# Tuning a nanobody against an AhpC/TSA family antioxidant protein

The surface covered by this nanobody lay on an AhpC/TSA family antioxidant protein from Bacteroidota. It consisted mainly of a helix near the C-terminus, carrying both acidic and hydrophobic side chains, and the strands beside it. All structures and all effects on binding described here were computed predictions, and none was measured.

Target sequence: MKPIKKNLMWLMAVLMMMTMQQTAAAQTADNADPDAKYATELLKVGTAVPAFSLKTPDGKTVKLSDFKGKYLILDFWASWCPDCRKDAPNLVRMYDKFHKRGFEFLGVSFDTDKEAWKKAIKQYGIAYRQVSELKKFHDTDISKAYGVKWIPSMYLIDKDGKVVLGTVVSDKLEALLTELAEGK

Starting nanobody: QLQLQESGPGLVKPSETLSLTCTVSGGSVSGVGVLWGWIRQPPGKGLEWIGHILNGRYTRYNPSLENRVTISVDTSKNQFSLKLSSVTAADTAVYYCARGRLSPRRRSRFDVRGQGTLVTVSS

Here is the predicted structure of the unmutated complex.
């Protein structure tokens, strides 16, 4: 730890915050945290997540209870979502890095066209299990139950089925996985 | 704006438990993506990381201390705490509480620190 340089920077940051509450919106817009706008309805940290039972592309059922005792990343996406497609390589890289270290991944798609969904899974090399209601985004039970109003959205769920993180920013998920996996 | 203040006894007897509390003001101890931690500086020596806690649940401790350290959060009082058991004279130090932020590709670092409190272990 190198706290001396941070103390000087900290003092300047504290003085700015005392005088800049009125302009915080302008500064946050320039370096805006997308969660402040798009994650407002996601379940809060510590919330026990609702159950689900959804089908894979080949018809196998996946339930929340299948992940009891394990960390679970839920990745809410769709093949028709430009931001999701842009972010997919990052989620795939995180899966490759963390899945052998005690972190299960499950993709939850809001595709309505099964073939478009399967094509995107193959195109992006998504190796983790995938499920869908095959219904429009706003018509799905899981989006309502999980407060998903925007995609991509991601959850990290702990071994007891409680929210550790809900975010639309995949870098925040990676930062958390990196910290939790350290020394394992 | 965010301020951290250590409190607790300045004198602890050998073999007893050192117990410190950090009061967080100008922010919430329940913040997401932040670490709450403890560091110390023994007389004439450099800073030593003790440990930190994430989301009130996920702890990581310095391996040299981990069998004696507990860090916990009290959200109702907006505080977090350090307990260090079985102390000896070697545990005499200035103790600081601190906040850090997570990073996806870099080691987490503390970016806010309290003023420190001296704890002396002596008969």
């Amino acid at each position: 730890m190198k706290p001396i340089k941070k103390n000087l920077m900290w003092l300047m940051a504290v003085l700015m915050m005392m005088t800049m509450q009125q302009t915080a919106a302008a500064q946050t817009a320039d370096n805006a945290d997308p969660d402040a706008k798009y994650a407002t309805e996601l379940l809060k940290v510590g919330t026990a997540v609702p159950a689900f039972s959804l089908k894979t592309p080949d018809g196998k059922t996946v339930k929340l209870s299948d992940f009891k005792g394990k960390y679970l990343i839920l990745d809410f996406w769709a093949s028709w979502c430009p931001d999701c497609r842009k972010d997919a390589p990052n989620l795939v890289r995180m899966y490759d890095k963390f899945h052998k270290r005690g972190f299960e991944f499950l993709g939850v798609s809001f595709d309505t066209d099964k073939e478009a969904w399967k094509k995107a899974i193959k195109q992006y090399g998504i190796a983790y299990r995938q499920v869908s209601e095959l219904k429009k985004f706003h018509d799905t039970d899981i989006s309502k139950a999980y407060g998903v109003k925007w995609i991509p959205s991601m959850y990290l769920i702990d071994k007891d089925g409680k929210v550790v993180l809900g975010t639309v920013v995949s870098d925040k998920l990676e930062a958390l996985l990196t910290e939790l996996a350290e020394g394992k | 704006q965010l301020q951290l203040q250590e409190s607790g006894p300045g004198l602890v007897k050998p073999s007893e438990t050192l117990s410190l509390t950090c009061t967080v003001s100008g922010g919430s101890v329940s913040g997401v993506g932040v670490l709450w931690g403890w560091i110390r500086q023994p007389p004439g020596k450099g800073l030593e990381w003790i440990g930190h806690i994430l989301n009130g649940r996920y702890t990581r401790y310095n391996p040299s201390l981990e069998n004696r350290v507990t860090i916990s959060v009290d959200t109702s009082k907006n505080q977090f705490s350090l307990k260090l058991s079985s102390v000896t004279a070697a545990d005499t130090a200035v103790y600081y509480c601190a906040r850090g932020r997570l990073s996806p590709r870099r080691r987490s670092r503390f970016d806010v620190r309290g003023q420190g409190t001296l704890v002396t272990v002596s008969s």

Residues are numbered sequentially along each chain, without an antibody numbering scheme. At the start, the binder's CDR2 reached the target's strand residues Y71, D158 and V164, while CDR3 lay along the helix from D171 to E179. The binder's L35, H52, R60 and L102 converged on target E179. Each round changed the parent, meaning the best design up to that point, and was compared with it.

## Round 1: N55Y + R57H

N55Y + R57H, both in CDR2, made the nanobody far less likely to bind, by the model. In the parent, N55 hydrogen-bonded to the backbone of target V164, and R57 formed salt bridges with target D158 and D160. The variant could not be placed reliably. Trading a small amide for a ring, or arginine for a shorter, mostly neutral histidine, could each have been responsible.

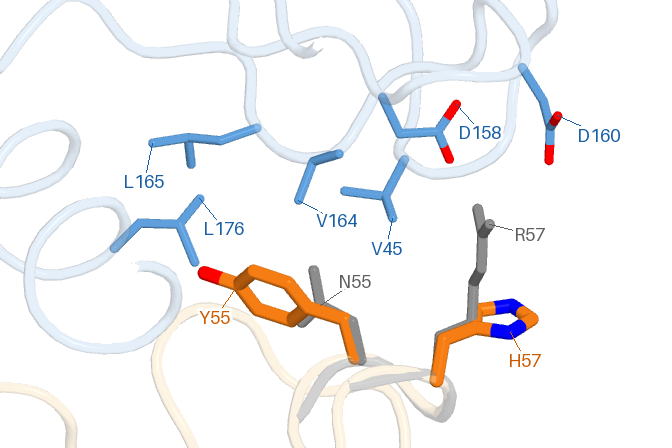
N55Y + R57H laid onto the parent's pose, with old side chains gray, new ones orange, and target residues including D158, D160 and V164 blue. In every panel, a dashed line is a polar contact in that particular model; the description keeps to bonds found in a majority of the models.

## Round 2: Y58F + F110L

Y58F + F110L was expected to help, and the pair was carried forward. In CDR2, Y58 had rested against target Y71, V164 and L180 and hydrogen-bonded to D158. Phenylalanine, lacking the hydroxyl, kept only V164 and L180. Position 110 in CDR3 made no consistent target contact with either side chain.

The binder shifted, losing L54's contact with target L176, N55's bond to V164 and R57's bridge to D160. These losses did not explain the gain, and neither change could be credited alone.

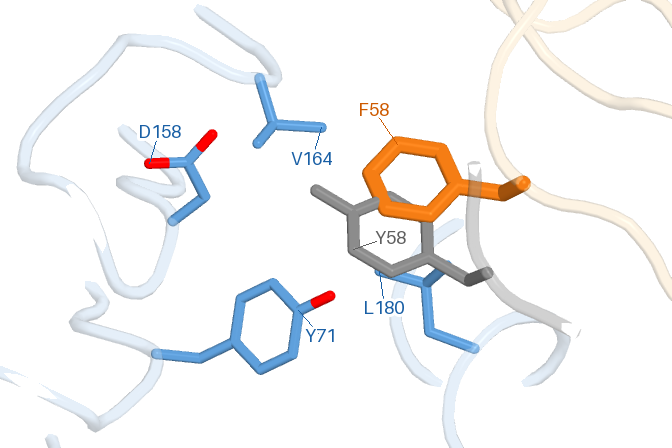
Y58F beside target Y71, D158, V164 and L180.

## Round 3: R105D

The CDR3 charge reversal R105D was expected to hurt and was dropped. R105 had sat near the positive target R93, but also formed salt bridges with D171 and E174. Aspartate found no lasting partner. As the binder moved, R60 gained a bridge to target E182 while R107 lost one, and P104 lost contact with target E174 and T178. Pairing with the acidic helix probably mattered more than relieving repulsion from R93.

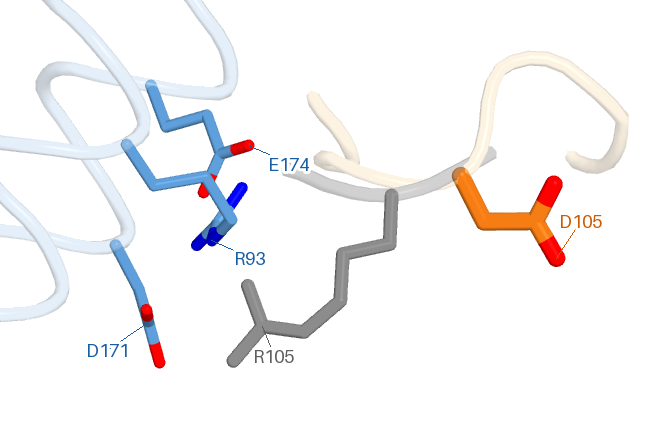
R105D with target R93, D171 and E174.

## Round 4: L35Y

With L35Y in CDR1, the model found binding far less likely, so the parent stood. Leucine had lain against target E179, and the tyrosine variant had no dependable placement. The larger ring may have crowded the binder residues gathered around that glutamate.

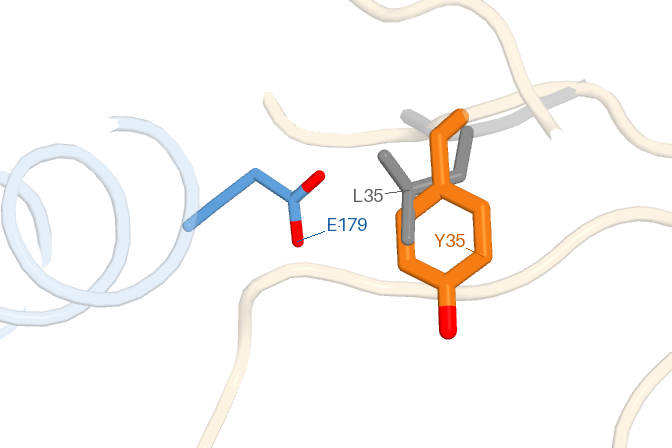
L35Y laid onto the parent's pose beside target E179.

## Round 5: N55Q

N55Q was expected to help greatly and entered the parent. In CDR2, N55 had only grazed target V164 since round 2. Glutamine, with a shift in pose, restored the hydrogen bond to the V164 backbone. Its extra methylene plausibly gave the same amide group the reach it needed.

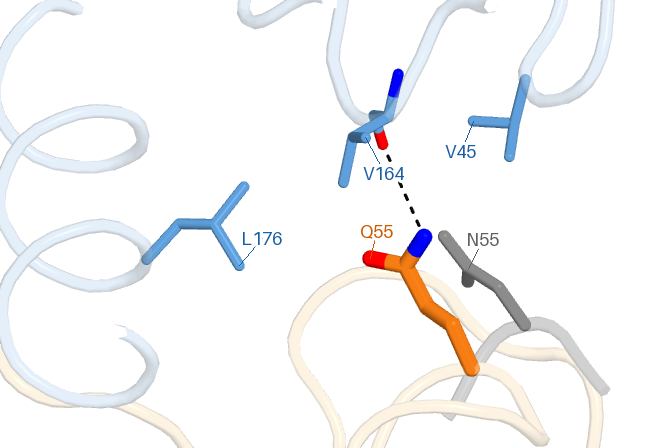
N55Q with target V45, V164 and L176.

## Round 6: G33L

G33L made binding more likely, by the model, and was kept. The CDR1 glycine had made no stable target contact, whereas leucine settled against target L165, K172 and L176. The neighboring binder residue V32 also gained contact with target V45. The benefit probably came from covering a largely nonpolar patch, to which a lysine can contribute its hydrocarbon stem.

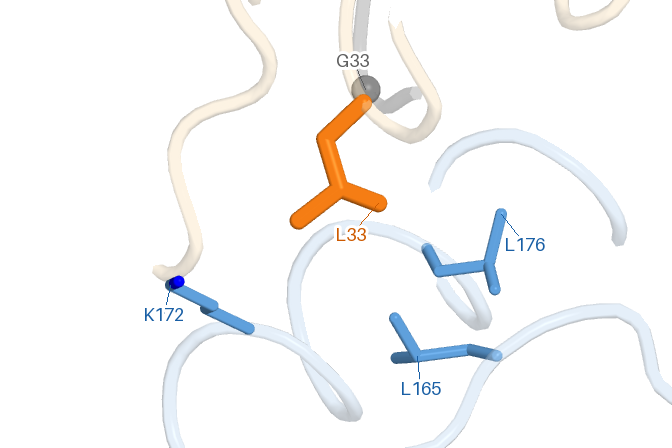
G33L with target L165, K172 and L176.

## Round 7: R57N + L102Y

R57N + L102Y was expected to hurt badly and was discarded. R57 in CDR2 had paired with target D158, and L102 in CDR3 had nestled against helix residues A175, L176 and E179. No reliable complex emerged for the variant. Lost charge and added bulk against the helix were both plausible causes, which this round could not separate.

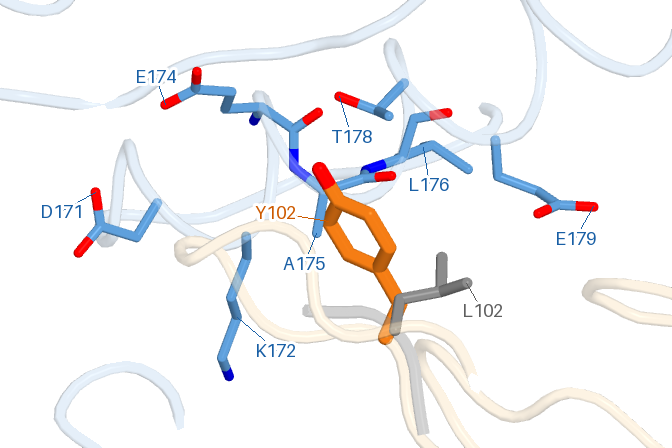
L102Y laid onto the parent's pose, near target residues including A175, L176 and E179.

## Round 8: P104S

P104S left the modelled likelihood of binding about the same, and proline stayed. Although the pose moved, serine touched the same target residues, D171, E174 and A175. This CDR3 position apparently did not require proline's rigid ring.

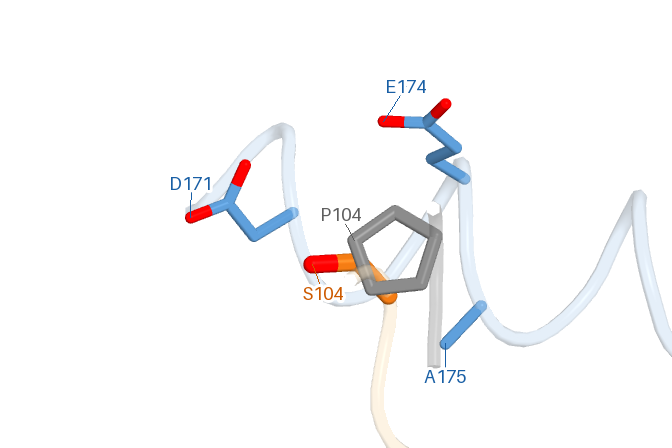
P104S with target D171, E174 and A175.

## Round 9: V32F + P104H

The V32F + P104H variant was less likely to bind, by the model, and was set aside. In CDR1, F32 kept target V45 and added L165. In CDR3, H104 hydrogen-bonded to target D171 but gave up E174 and A175. The binder shifted, and its E66 formed a salt bridge with target K184. The new contacts may not have offset a poorer fit along the helix, though neither change was tested alone.

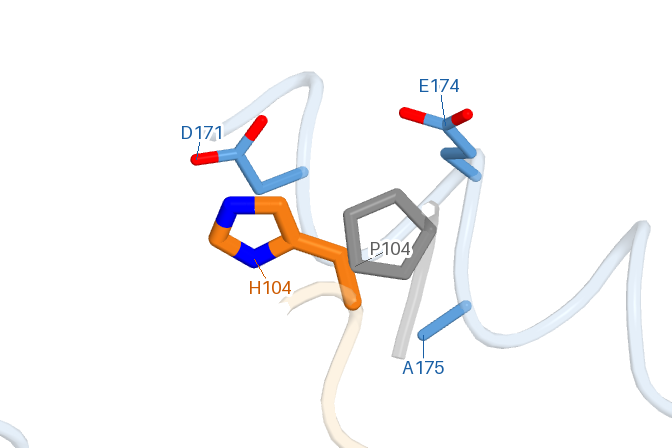
P104H with target D171, E174 and A175.

## Round 10: F58V + T59N

F58V + T59N, adjacent changes in CDR2, were expected to hurt severely and were not kept. V58 still touched target V164 and L180, while N59 lost threonine's faint contact with G183. Binder L54 and Q55 gained packing, but V32 left target V45 and H52 no longer packed against E179. Valine may have covered the hydrophobic patch less fully than phenylalanine, although T59N could also have contributed.

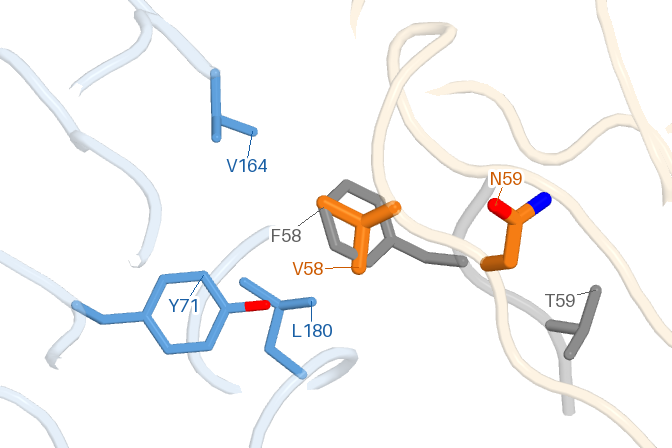
F58V + T59N with target Y71, V164 and L180.

## Round 11: V32T

V32T was expected to make little difference, and the parent retained valine. V32 had packed against target V45, while the similarly shaped but more polar threonine only brushed V45, V164 and L165. This suggested that close packing at this CDR1 position contributed little.

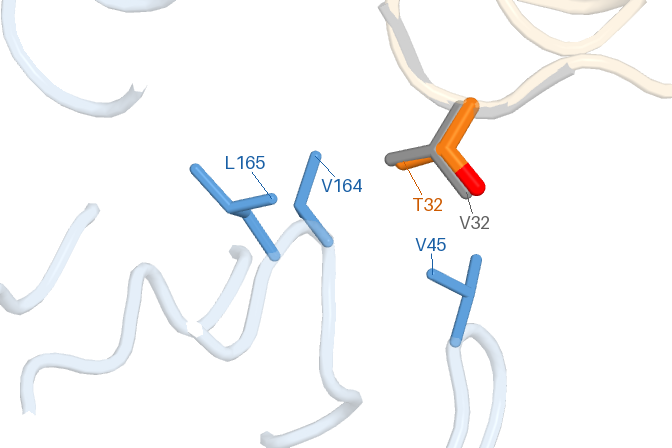
V32T with target V45, V164 and L165.

## Round 12: L35Y

L35Y, now made in a parent carrying Q55 and L33, was expected to hurt and was again rejected. This time the complex could be modelled, in a shifted pose where tyrosine both touched and hydrogen-bonded to target E179. However, binder H52 lost its own bond and packing there, and P104 left target A175, despite some new contacts elsewhere. Tyrosine seemed to displace an existing partner of E179, consistent with the crowding proposed in round 4.

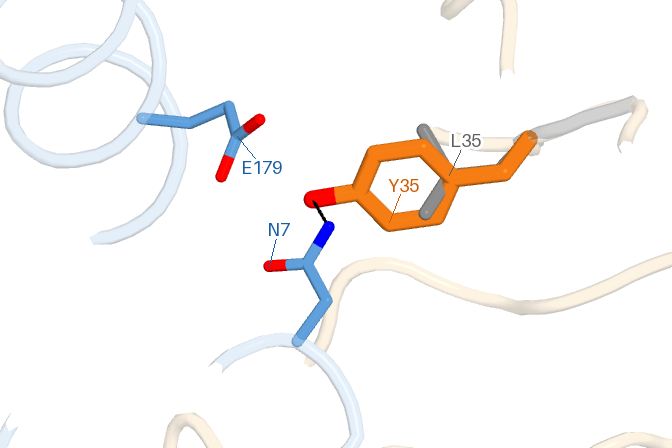
L35Y with target N7 and E179, the parent laid onto the new pose.

## Round 13: T59H + P104N

T59H + P104N was about as likely to bind as the parent, by the model, and was not adopted. Like threonine, H59 in CDR2 scarcely reached target G183. The pose shifted, and N104 in CDR3 kept target D171 but lost E174 and A175. Both positions appeared tolerant, so losing those two helix contacts was probably not the whole explanation for round 9.

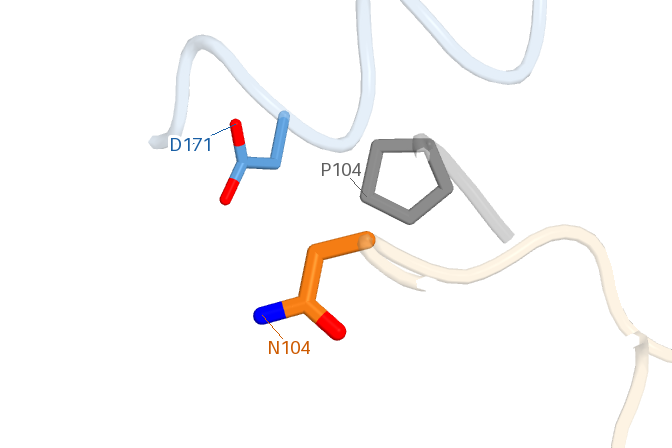
P104N with target D171, the parent laid onto the new pose.

## Round 14: Q55V

Q55V left the nanobody far less likely to bind, by the model, so glutamine remained. Valine's side chain could not replace the hydrogen bond to the target V164 backbone and made no persistent contact. Binder L33 also lost target L176, and H52 lost its packing on E179. New contacts from binder L54, R60 and P104 did not compensate. Together with round 5, this pointed to a need for both reach and hydrogen bonding at position 55.

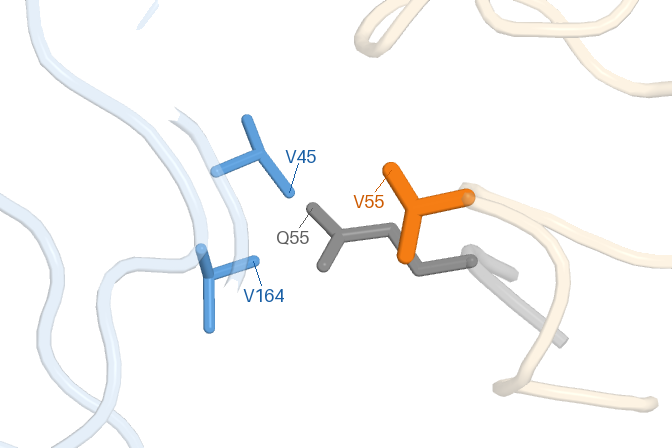
Q55V with target V45 and V164.

## Round 15: R57Y

R57Y was expected to hurt greatly and was discarded. The change removed the CDR2 arginine that paired with target D158, and the variant had no trustworthy pose. As a single change, it showed that replacing R57 could be damaging by itself. Histidine, asparagine and tyrosine all lack arginine's length and stable positive charge, a possible common cause across rounds 1, 7 and 15.

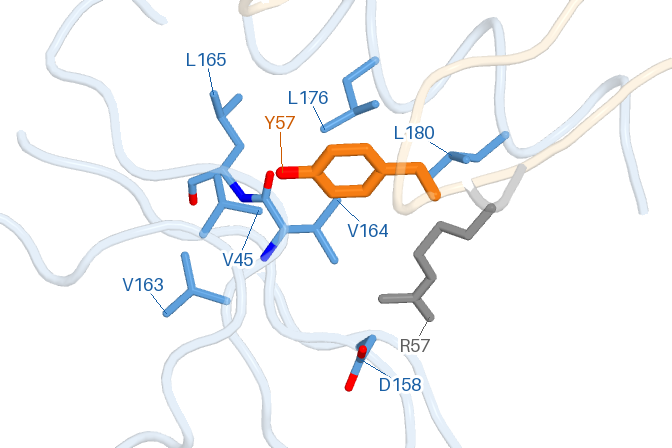
R57Y laid onto the parent's pose, near target residues including D158, V163 and V164.

## Round 16: L33W + F58E

After L33W + F58E, the model found binding far less likely, and the parent was unchanged. L33 in CDR1 had covered target L165, K172 and L176, and F58 in CDR2 had covered V164 and L180. The variant could not be positioned with confidence. Tryptophan may have been too large for the first patch, or glutamate too costly to bury on the second.

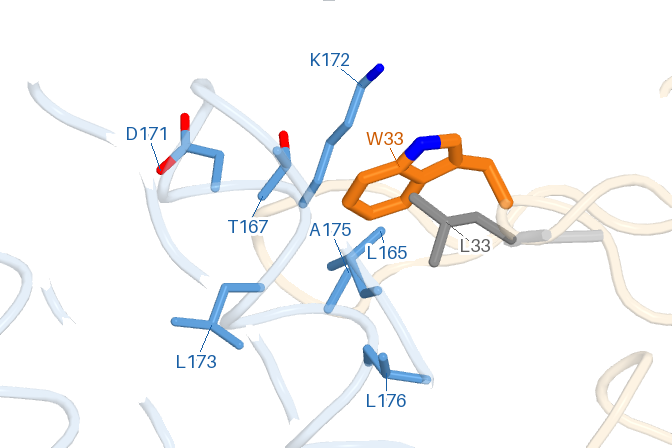
L33W laid onto the parent's pose, near target residues including L165, K172 and L176.

## The final design: G33L + N55Q + Y58F + F110L

The best design was the parent established in round 6. By the model, it was far more likely to bind than the starting nanobody, and its interface was predicted with confidence.

Final nanobody: QLQLQESGPGLVKPSETLSLTCTVSGGSVSGVLVLWGWIRQPPGKGLEWIGHILQGRFTRYNPSLENRVTISVDTSKNQFSLKLSSVTAADTAVYYCARGRLSPRRRSRLDVRGQGTLVTVSS

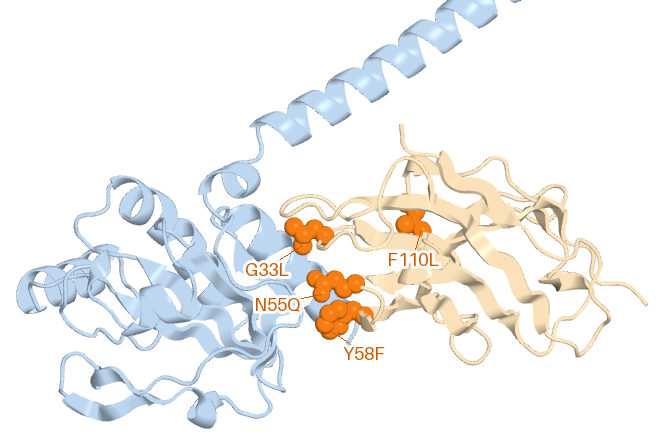
The final complex, with the target pale blue, the binder pale orange, and the side chains of G33L, N55Q, Y58F and F110L as orange spheres.

## What this target wants from a binder

Along the strands, the predictions favored a CDR2 with glutamine at 55 to reach the target V164 backbone, arginine at 57 to pair with D158, and phenylalanine at 58 over V164 and L180. The evidence for position 58 came only from paired changes.

Toward the helix, they favored leucine at binder position 33 against target L165, K172 and L176, and arginine at 105 near D171. Target E179 remained surrounded by binder L35, H52, R60 and L102, although H52 and R60 were never varied and L102 was never changed alone. Binder positions 32, 59 and 104 accepted some polar replacements without predicted gain.

The predictions argued against replacing R57, putting valine at 55, tyrosine at 35 or aspartate at 105. With less certainty, because the changes came in pairs, they also disfavored large aromatics at 33, 55 and 102, and small or acidic side chains at 58.